Side-chain changes in a nanobody modelled against a VapC45 PIN-like domain

An isoleucine on a helix, with the starting binder's side chains clustered around it, distinguishes this site on the VapC45 PIN-like domain-containing protein from Acetobacteraceae. The binder is a 116-residue nanobody. All structures and binding effects here come from computation rather than measurement.

Target sequence: MKFILDENHPPVLARVLEPLAAINDHEAVSVRHLGLEGTKDVDLLHILANPVSKVVLITADKAMSRRRHEVAAIRDTGAVVVIGMKAWNQQPDILERARMLVWWWPTIVRCAENADRGSFLELPWSSSVGALKRWRA

Starting design: EVQLVESGGGQVETGGSLRLSCQASGSNSPVTRDAWFRQRPGKEREFVATIDLEHGFMTYGSSVKGRFTISRDNAKSTVYLQMNSLKPEDTAVYYCYARPSRGGSWGQGTQVTVSS

Backbone model:
Amino acid sequence: MKFILDENHPPVLARVLEPLAAINDHEAVSVRHLGLEGTKDVDLLHILANPVSKVVLITADKAMSRRRHEVAAIRDTGAVVVIGMKAWNQQPDILERARMLVWWWPTIVRCAENADRGSFLELPWSSSVGALKRWRA
Amino acid sequence: EVQLVESGGGQVETGGSLRLSCQASGSNSPVTRDAWFRQRPGKEREFVATIDLEHGFMTYGSSVKGRFTISRDNAKSTVYLQMNSLKPEDTAVYYCYARPSRGGSWGQGTQVTVSS
Repeated sequence: MKFILDENHPPVLARVLEPLAAINDHEAVSVRHLGLEGTKDVDLLHILANPVSKVVLITADKAMSRRRHEVAAIRDTGAVVVIGMKAWNQQPDILERARMLVWWWPTIVRCAENADRGSFLELPWSSSVGALKRWRA
Repeated sequence: EVQLVESGGGQVETGGSLRLSCQASGSNSPVTRDAWFRQRPGKEREFVATIDLEHGFMTYGSSVKGRFTISRDNAKSTVYLQMNSLKPEDTAVYYCYARPSRGGSWGQGTQVTVSS
């Protein structure tokens, strides 16, 4: 799978996850690493779409699940979108955000592998790791 | 480092056609994905079309699907955008994007103006 951290996350967080993803032959990249700075999430989904390898967008933008054109793009590209719940946007410290992403990382990978293409996964801000709530776009 | 040069822009009437070209040079790394983006007046840059060279997978933005066709000539390291049935809302600066095995590069852009 290819995990993309959108610009709602600091680019350094993708560099934190990159070696962890590589353990299981996955990729984790930032928008900056791709030379796609300033690109909307919808357009990232299209440029990265792949029928062979699942694309997983990691975002803190909860509103993405409600915007019609973004929901349509997720459905059309067959991406999986991991949405950080409200607390992720409430300006947590970068180190705390990195710690929490690493803490949840095995669960994020497992849930994304098992999710149908065109699904949303809810990522809570919690030290208690559990299943990610899922629904279809 | 891959360098990209767009050409083929210009002015055309509604319903007309244009063919954009983007030639890549300056890198021995093979390009793995080509794309076209555009920036319409007063709008943010938006996706137009892409081609994945590993699998030949192509996708288009919803506003151009059925009217625009992306293609590539590997021997010339050139990607094309055939634009048919042009509308005034297609007026934009068109940018090519190329991704070698690592990183990405942008062209300088070519202006397309579609008159009523």

Numbering runs sequentially along each chain rather than following an antibody scheme. The isoleucine is the target's Ile47, and at the outset the binder's Ala35, Phe37, Arg33, Thr50 and Tyr97 pack against it. The binder's CDR2 reaches the target loop from Ala49 to Val52, while CDR3 meets the target's Leu34, Leu36 and Glu18. Each trial changes the working design, meaning the best binder so far.

Trial 1 changes valine 31 to isoleucine and arginine 33 to leucine in CDR1, methionine 58 to alanine in CDR2, and arginine 102 to glycine in CDR3. Should these be adopted, the target is predicted to be held far more weakly. No reliable complex emerges. Val31 and Met58 had no steady contact, but Arg33 hydrogen-bonded to the target backbone at Ile47 and Ala49, and Arg102 formed a salt bridge with the target's Glu18. Neither replacement side chain can do this, although no single change can be blamed. The starting design stays.

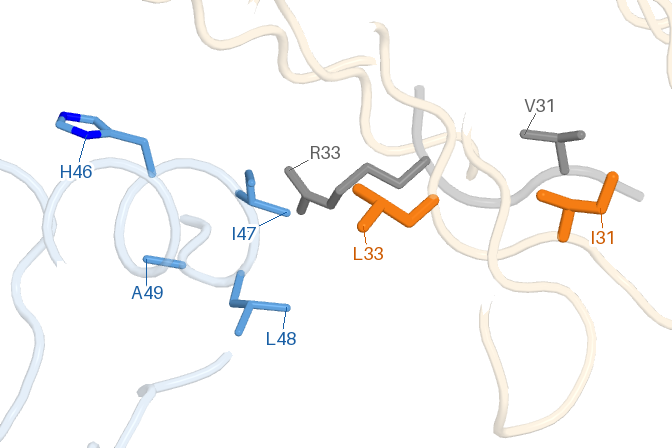
Arginine 33 to leucine and valine 31 to isoleucine near target His46 to Ala49, with old side chains gray, new ones orange and target residues blue. Throughout, dashed lines are the polar contacts of just the one model drawn; the text goes by what most predictions agree on, which may be fewer bonds.

Trial 2 changes threonine 32 to serine, phenylalanine 57 to tyrosine, tyrosine 97 to tryptophan and glycine 103 to tyrosine. Modelled with the target, this variant is seemingly a stronger binder. In CDR3, Trp97 keeps the hydrogen bond to the target's Leu34 backbone and adds packing on that leucine. Tyr103 packs on the target's His33 and hydrogen-bonds to its Arg15, where glycine offered almost nothing. Tyr57 still lies on the target's Ala49 and Pro51, and Ser32 makes no steady contact. Elsewhere, the binder's Arg99 gains a salt bridge with target Glu27, while its Phe47 loses a hydrogen bond to target Asp43. The larger aromatic surface plausibly helps, but credit belongs to the set, which is carried forward.

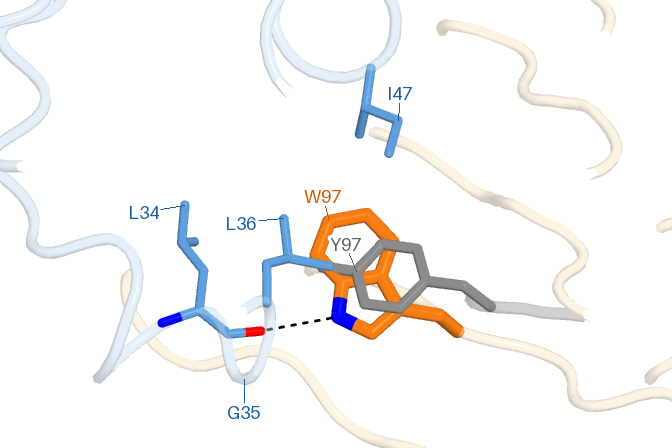
Tyrosine 97 to tryptophan beside target Leu34, Gly35, Leu36 and Ile47.

Trial 3 changes arginine 33 to glutamine and aspartate 52 to leucine. The prediction classes this pair as affinity-enhancing. Gln33 gives up some of arginine's contacts but retains the hydrogen bond to the target's Ile47 backbone, suggesting that a neutral amide suffices. In CDR2, Leu52 packs on the target's Asn50, where aspartate had no steady partner. Both changes enter the working design, their separate shares unknown.

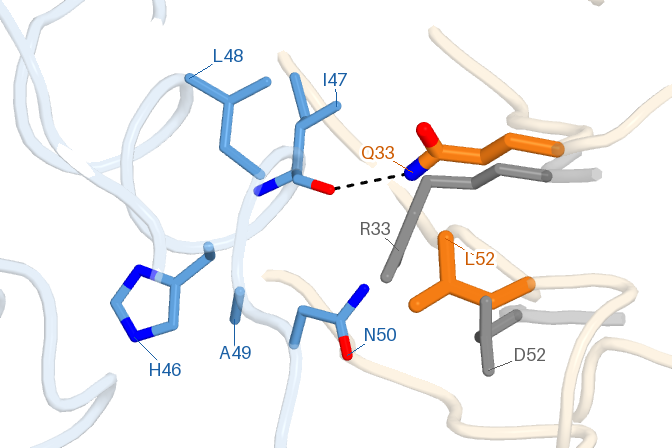
Arginine 33 to glutamine and aspartate 52 to leucine along target His46 to Asn50.

Trial 4 changes glutamine 33 to lysine, threonine 50 to serine, tryptophan 97 to glutamate and tyrosine 103 to tryptophan. With these made, predicted binding goes down sharply. The model finds no dependable placement, so only the old contacts can be read. Gln33 bonded to the target backbone, Thr50 grazed the target's helix, Tyr103 lay on target His33, and Trp97 covered target Leu34 and Leu36. A carboxylate against those leucines is a likely liability, but it is not isolated here. The set is discarded.

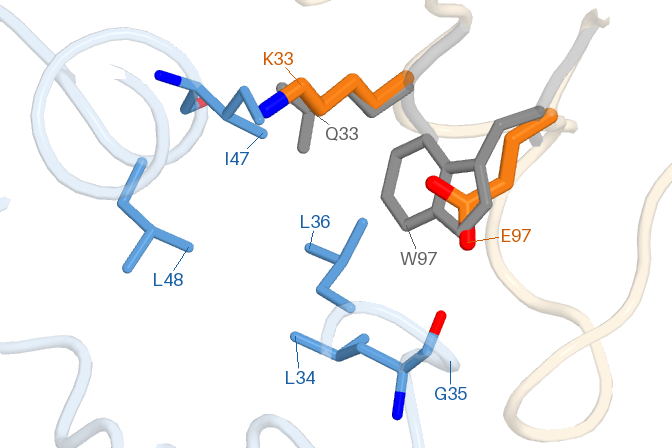
Glutamine 33 to lysine and tryptophan 97 to glutamate, laid onto the earlier pose near target Leu34, Leu36 and Ile47.

Trial 5 changes glutamine 33 to tyrosine and arginine 99 to aspartate. Relative to the working design, the pair is computed to strongly disfavor complex formation. Tyr33 packs along the target's Ile47 to Ala49 and hydrogen-bonds to the backbone of Leu48 and Ala49 instead of Ile47. Asp99 forms a salt bridge with the target's Lys2, giving up arginine's bridge to Glu27 and packing on Leu34. The new contacts look reasonable, yet they apparently do not replace the old ones, and neither change is kept.

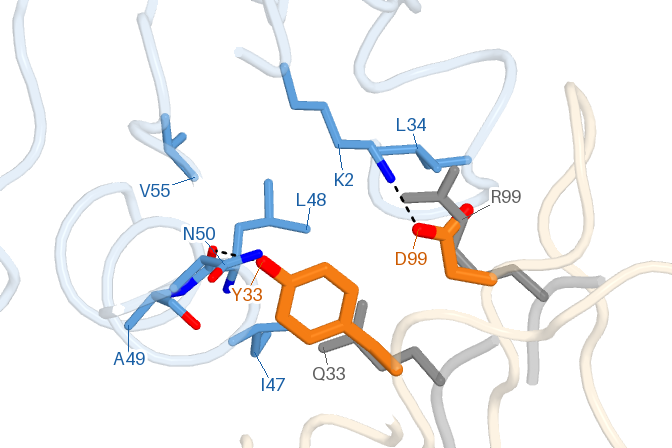
Glutamine 33 to tyrosine and arginine 99 to aspartate near target Lys2, Leu34 and Ile47 to Asn50.

Trial 6 changes only glutamine 33 to tyrosine. In the model this appears to impair binding severely. No trustworthy complex forms, so tyrosine is damaging even with Arg99 intact. Its rigid ring may be unable to reproduce glutamine's hydrogen bond to the target's Ile47 backbone. Gln33 stays.

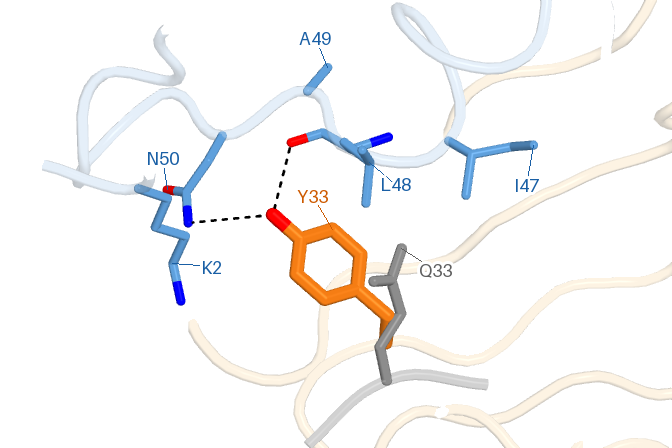
Glutamine 33 to tyrosine near target Lys2 and Ile47 to Asn50.

Trial 7 changes only tryptophan 97 to glutamate. Were it adopted, the target would be expected to be held far more weakly. The binder is left without a settled position. Glutamate lacks both the broad ring that covered the target's Leu34 and Leu36 and a donor for the Leu34 backbone, and burying its charge would probably be costly. This change alone could account for trial 4, and it is dropped.

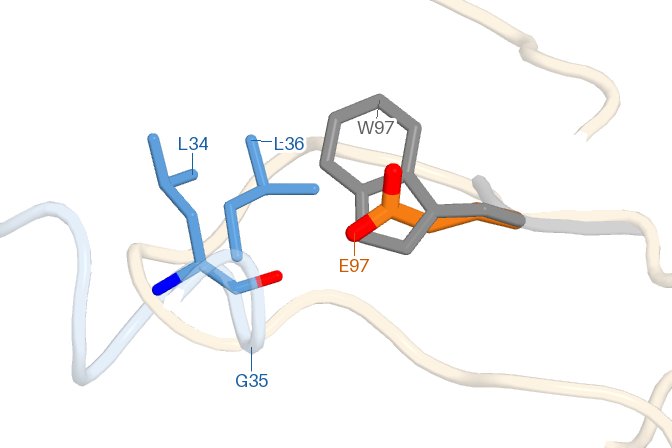
Tryptophan 97 to glutamate, laid onto the earlier pose beside target Leu34, Gly35 and Leu36.

Trial 8 changes threonine 50 to valine in CDR2. The modelled variant is seemingly a weaker binder. Threonine only brushed the target's His46 and Ile47, whereas the similarly sized valine packs on Ile47. The contacts do not explain why an added hydrophobic touch does harm, and Thr50 is retained.

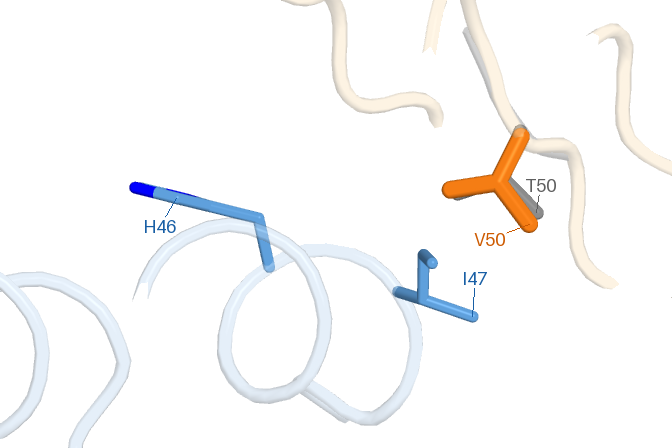
Threonine 50 to valine beside target His46 and Ile47.

Trial 9 changes leucine 52 to glycine, tyrosine 57 to phenylalanine, tryptophan 97 to asparagine and glycine 104 to arginine. The prediction marks this variant as strongly affinity-lowering. It yields no credible arrangement. The set removes the side chains that packed on the target's Asn50, Leu34 and Leu36, and adds bulk where Gly104 made a backbone-to-backbone hydrogen bond with target His33. Phe57, which served in the starting design, is the least suspect. None is kept.

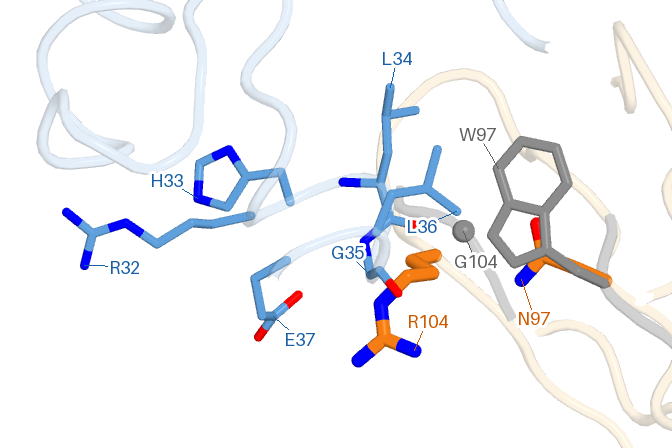
Glycine 104 to arginine and tryptophan 97 to asparagine, laid onto the earlier pose along target Arg32 to Glu37.

Trial 10 changes arginine 102 to proline. With this change, computed binding goes down. Arginine packed on the target's Arg15 and Glu18 and formed a salt bridge with the latter, despite the like charge nearby. Proline only skims the target's Val29 and Leu34, and the binder's Trp97 stops packing on Leu34. Lost contact or a stiffened CDR3 could be responsible. Arg102 stays.

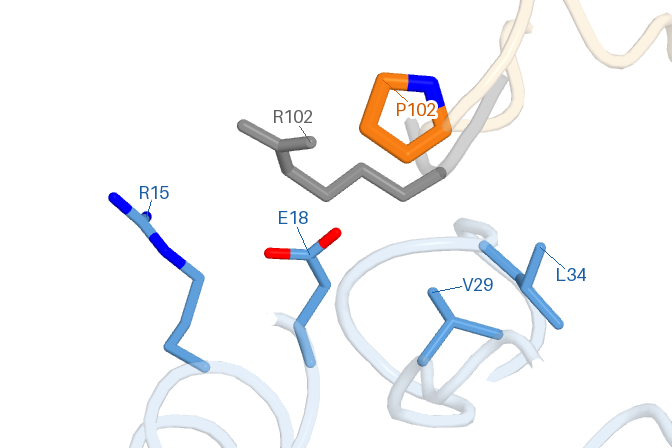
Arginine 102 to proline near target Arg15, Glu18, Val29 and Leu34.

Trial 11 changes glutamine 33 to tyrosine and histidine 55 to threonine. Compared with the working design, the pair is predicted to disfavor complex formation heavily. Tyr33 makes no steady contact, forfeiting the bond to the target's Ile47. In CDR2, Thr55 just reaches the target's Val52, on which histidine packed. Since Tyr33 was damaging alone, little can be concluded about Thr55. The pair is set aside.

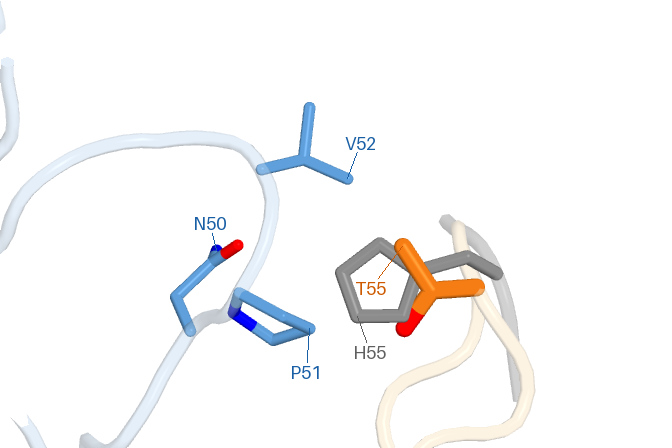
Histidine 55 to threonine beside target Asn50, Pro51 and Val52.

Trial 12 changes glutamate 54 to aspartate, serine 101 to glutamate, arginine 102 to threonine and tyrosine 103 to aspartate. Together they appear to have little effect on predicted binding. Positions 54 and 101 are marginal before and after. Thr102 loses the salt bridge to the target's Glu18 but packs on its Val29, and Asp103 keeps only faint contact with its His33. Neither Arg102 nor Tyr103 therefore seems indispensable, at least in this combination. The working design is unchanged.

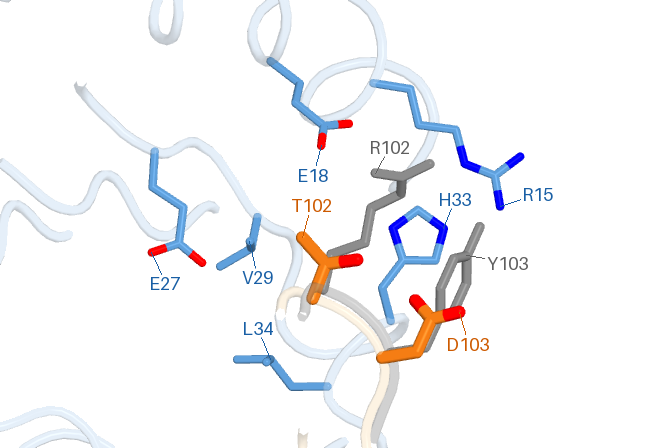
Arginine 102 to threonine and tyrosine 103 to aspartate near target Arg15, Glu18, Val29 and His33.

Trial 13 changes tryptophan 97 to valine. Should it be adopted, the modelled hold on the target becomes far weaker. No convincing complex results. Valine is nonpolar but short and has no side-chain donor, which suggests that the target's Leu34 and Leu36 require reach, a hydrogen bond or both. Trp97 remains.

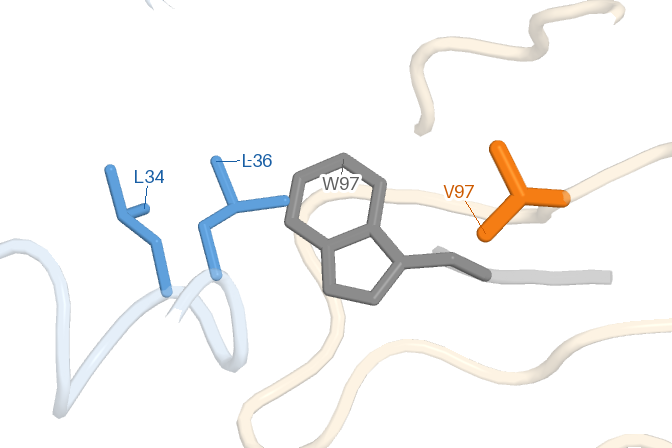
Tryptophan 97 to valine beside target Leu34 and Leu36.

Trial 14 changes arginine 99 to histidine, serine 101 to tryptophan, arginine 102 to tyrosine and glycine 104 to isoleucine, all in CDR3. Modelled in complex, this variant is seemingly a much weaker binder. Trp101 packs on the target's Lys2, Val29 and Leu34, Ile104 on its His33 to Gly35, and His99 stays on Leu34. However, Tyr102 has no steady contact, and the salt bridges to target Glu27 and Glu18 vanish, as does Gly104's backbone hydrogen bond. The binder's Tyr103 and Thr59 also lose their packing. Added bulk apparently cannot offset these losses, and the set is discarded.

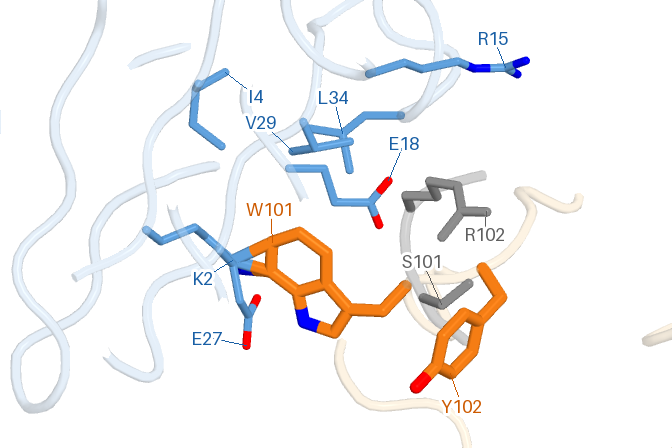
Arginine 102 to tyrosine and serine 101 to tryptophan near target Lys2, Glu18, Val29 and Leu34.

Trial 15 changes only histidine 55 to threonine. The calculation classes it as affinity-enhancing. Both residues pack on the target's Val52, so the contacts do not explain the gain, though a compact side chain may fit more comfortably. The result points to Tyr33 as the problem in trial 11. Thr55 joins the working design.

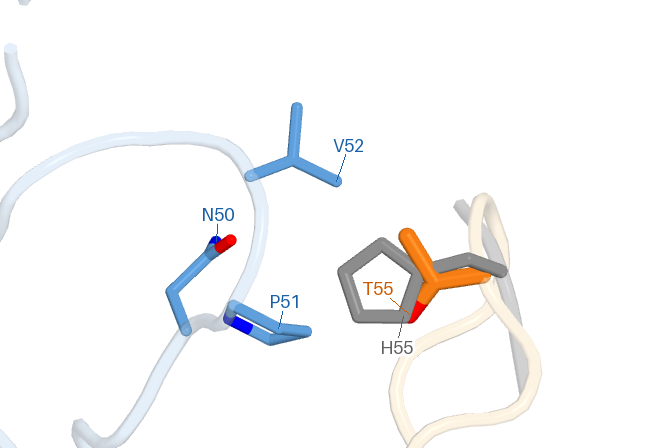
Histidine 55 to threonine next to target Asn50, Pro51 and Val52.

Trial 16 changes proline 100 to threonine in CDR3. With this change, predicted binding goes up. Neither residue steadily touches the target. The binder's Arg102 gains packing on target Glu18, while Thr59 loses a hydrogen bond to the target's His46 backbone and Trp97 loses packing on its Leu34. These shifts give no clear explanation, but removing proline may let the loop settle differently. Thr100 is carried forward.

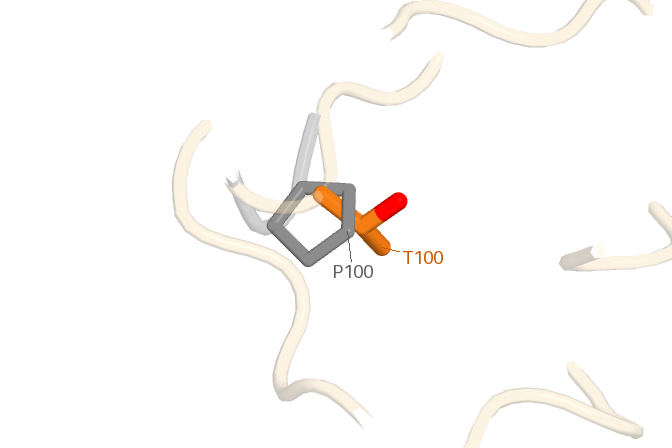
Proline 100 to threonine, with no target residue close enough to be drawn.

Trial 17 changes threonine 50 to tryptophan, threonine 59 to glutamine, tryptophan 97 to arginine and arginine 99 to lysine. Relative to the working design, the set is computed to greatly disfavor complex formation. The binder cannot be placed with confidence. Thr59 packed on the target's His46, Arg99 paired with its Glu27, and Trp97 engaged its Leu34 and Leu36. Losing that ring again is a likely cause, and Trp50 may crowd the target's helix. None is adopted.

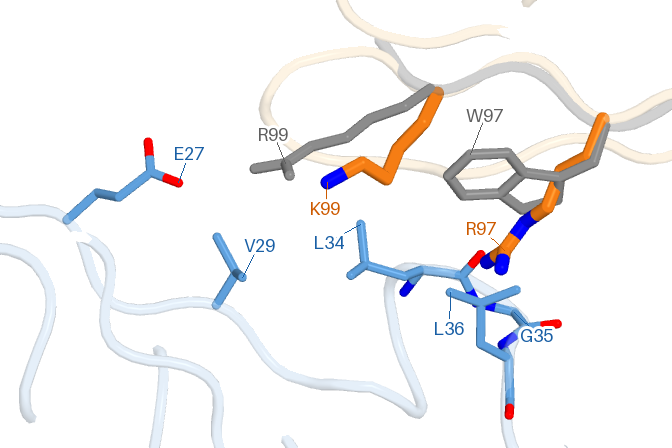
Tryptophan 97 to arginine and arginine 99 to lysine, laid onto the earlier pose near target Glu27, Leu34 and Leu36.

Trial 18 changes valine 31 to isoleucine, leucine 52 to aspartate, arginine 102 to glycine and tyrosine 103 to leucine. In the model, these appear to impair binding. Position 31 still has no steady contact. Asp52 trades packing on the target's Asn50 for a hydrogen bond to it and a salt bridge with its Lys2. Gly102 gives up the hold on target Glu18 and Val29, and Leu103 keeps target His33 but loses the bond to Arg15. The CDR3 losses may outweigh the gains, and the working design stands.

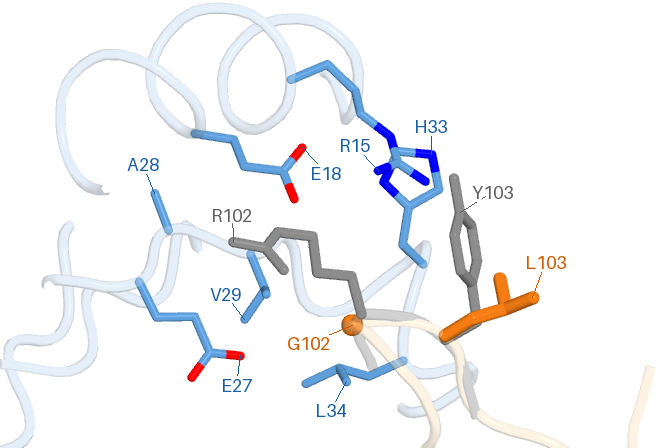
Arginine 102 to glycine and tyrosine 103 to leucine near target Arg15, Glu18, Val29 and His33.

The best design combines the changes from trials 2, 3, 15 and 16. It has a confidently modelled interface and is predicted to bind far better than the starting design.

Final design: EVQLVESGGGQVETGGSLRLSCQASGSNSPVSQDAWFRQRPGKEREFVATILLETGYMTYGSSVKGRFTISRDNAKSTVYLQMNSLKPEDTAVYYCWARTSRYGSWGQGTQVTVSS

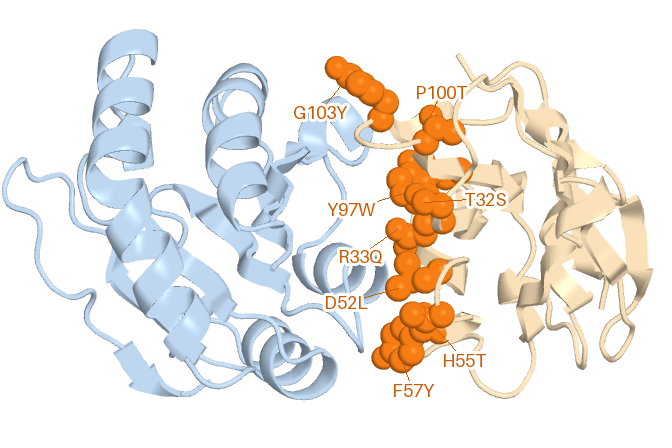
The final complex, with the target pale blue, the binder pale orange and side chains that differ from the start as orange spheres.

The predictions favor a large aromatic hydrogen-bond donor at binder position 97, against the target's Leu34 and Leu36, and a flexible donor such as glutamine at 33, directed at the target's Ile47 backbone. The binder's framework Phe37 and Phe47 cover that isoleucine, and its Trp106 bonds to the target's Gly35 backbone, though none of these was varied. In CDR2, the favored combination is Leu52, Thr55 and Tyr57 along the target's Ala49 to Val52 loop. In CDR3, it is Arg99 facing target Glu27, Gly104 against target His33, and threonine rather than proline at 100. Arg102 and Tyr103 make useful contacts but seem more replaceable.

The predictions disfavor small or charged residues at binder position 97, tyrosine at 33, valine at 50 and proline at 102. Replacing Arg99 or Gly104 also fares poorly, although only tested alongside other changes. Extra packing alone is an unreliable guide on this target, since several variants gain it and are still predicted to bind more weakly.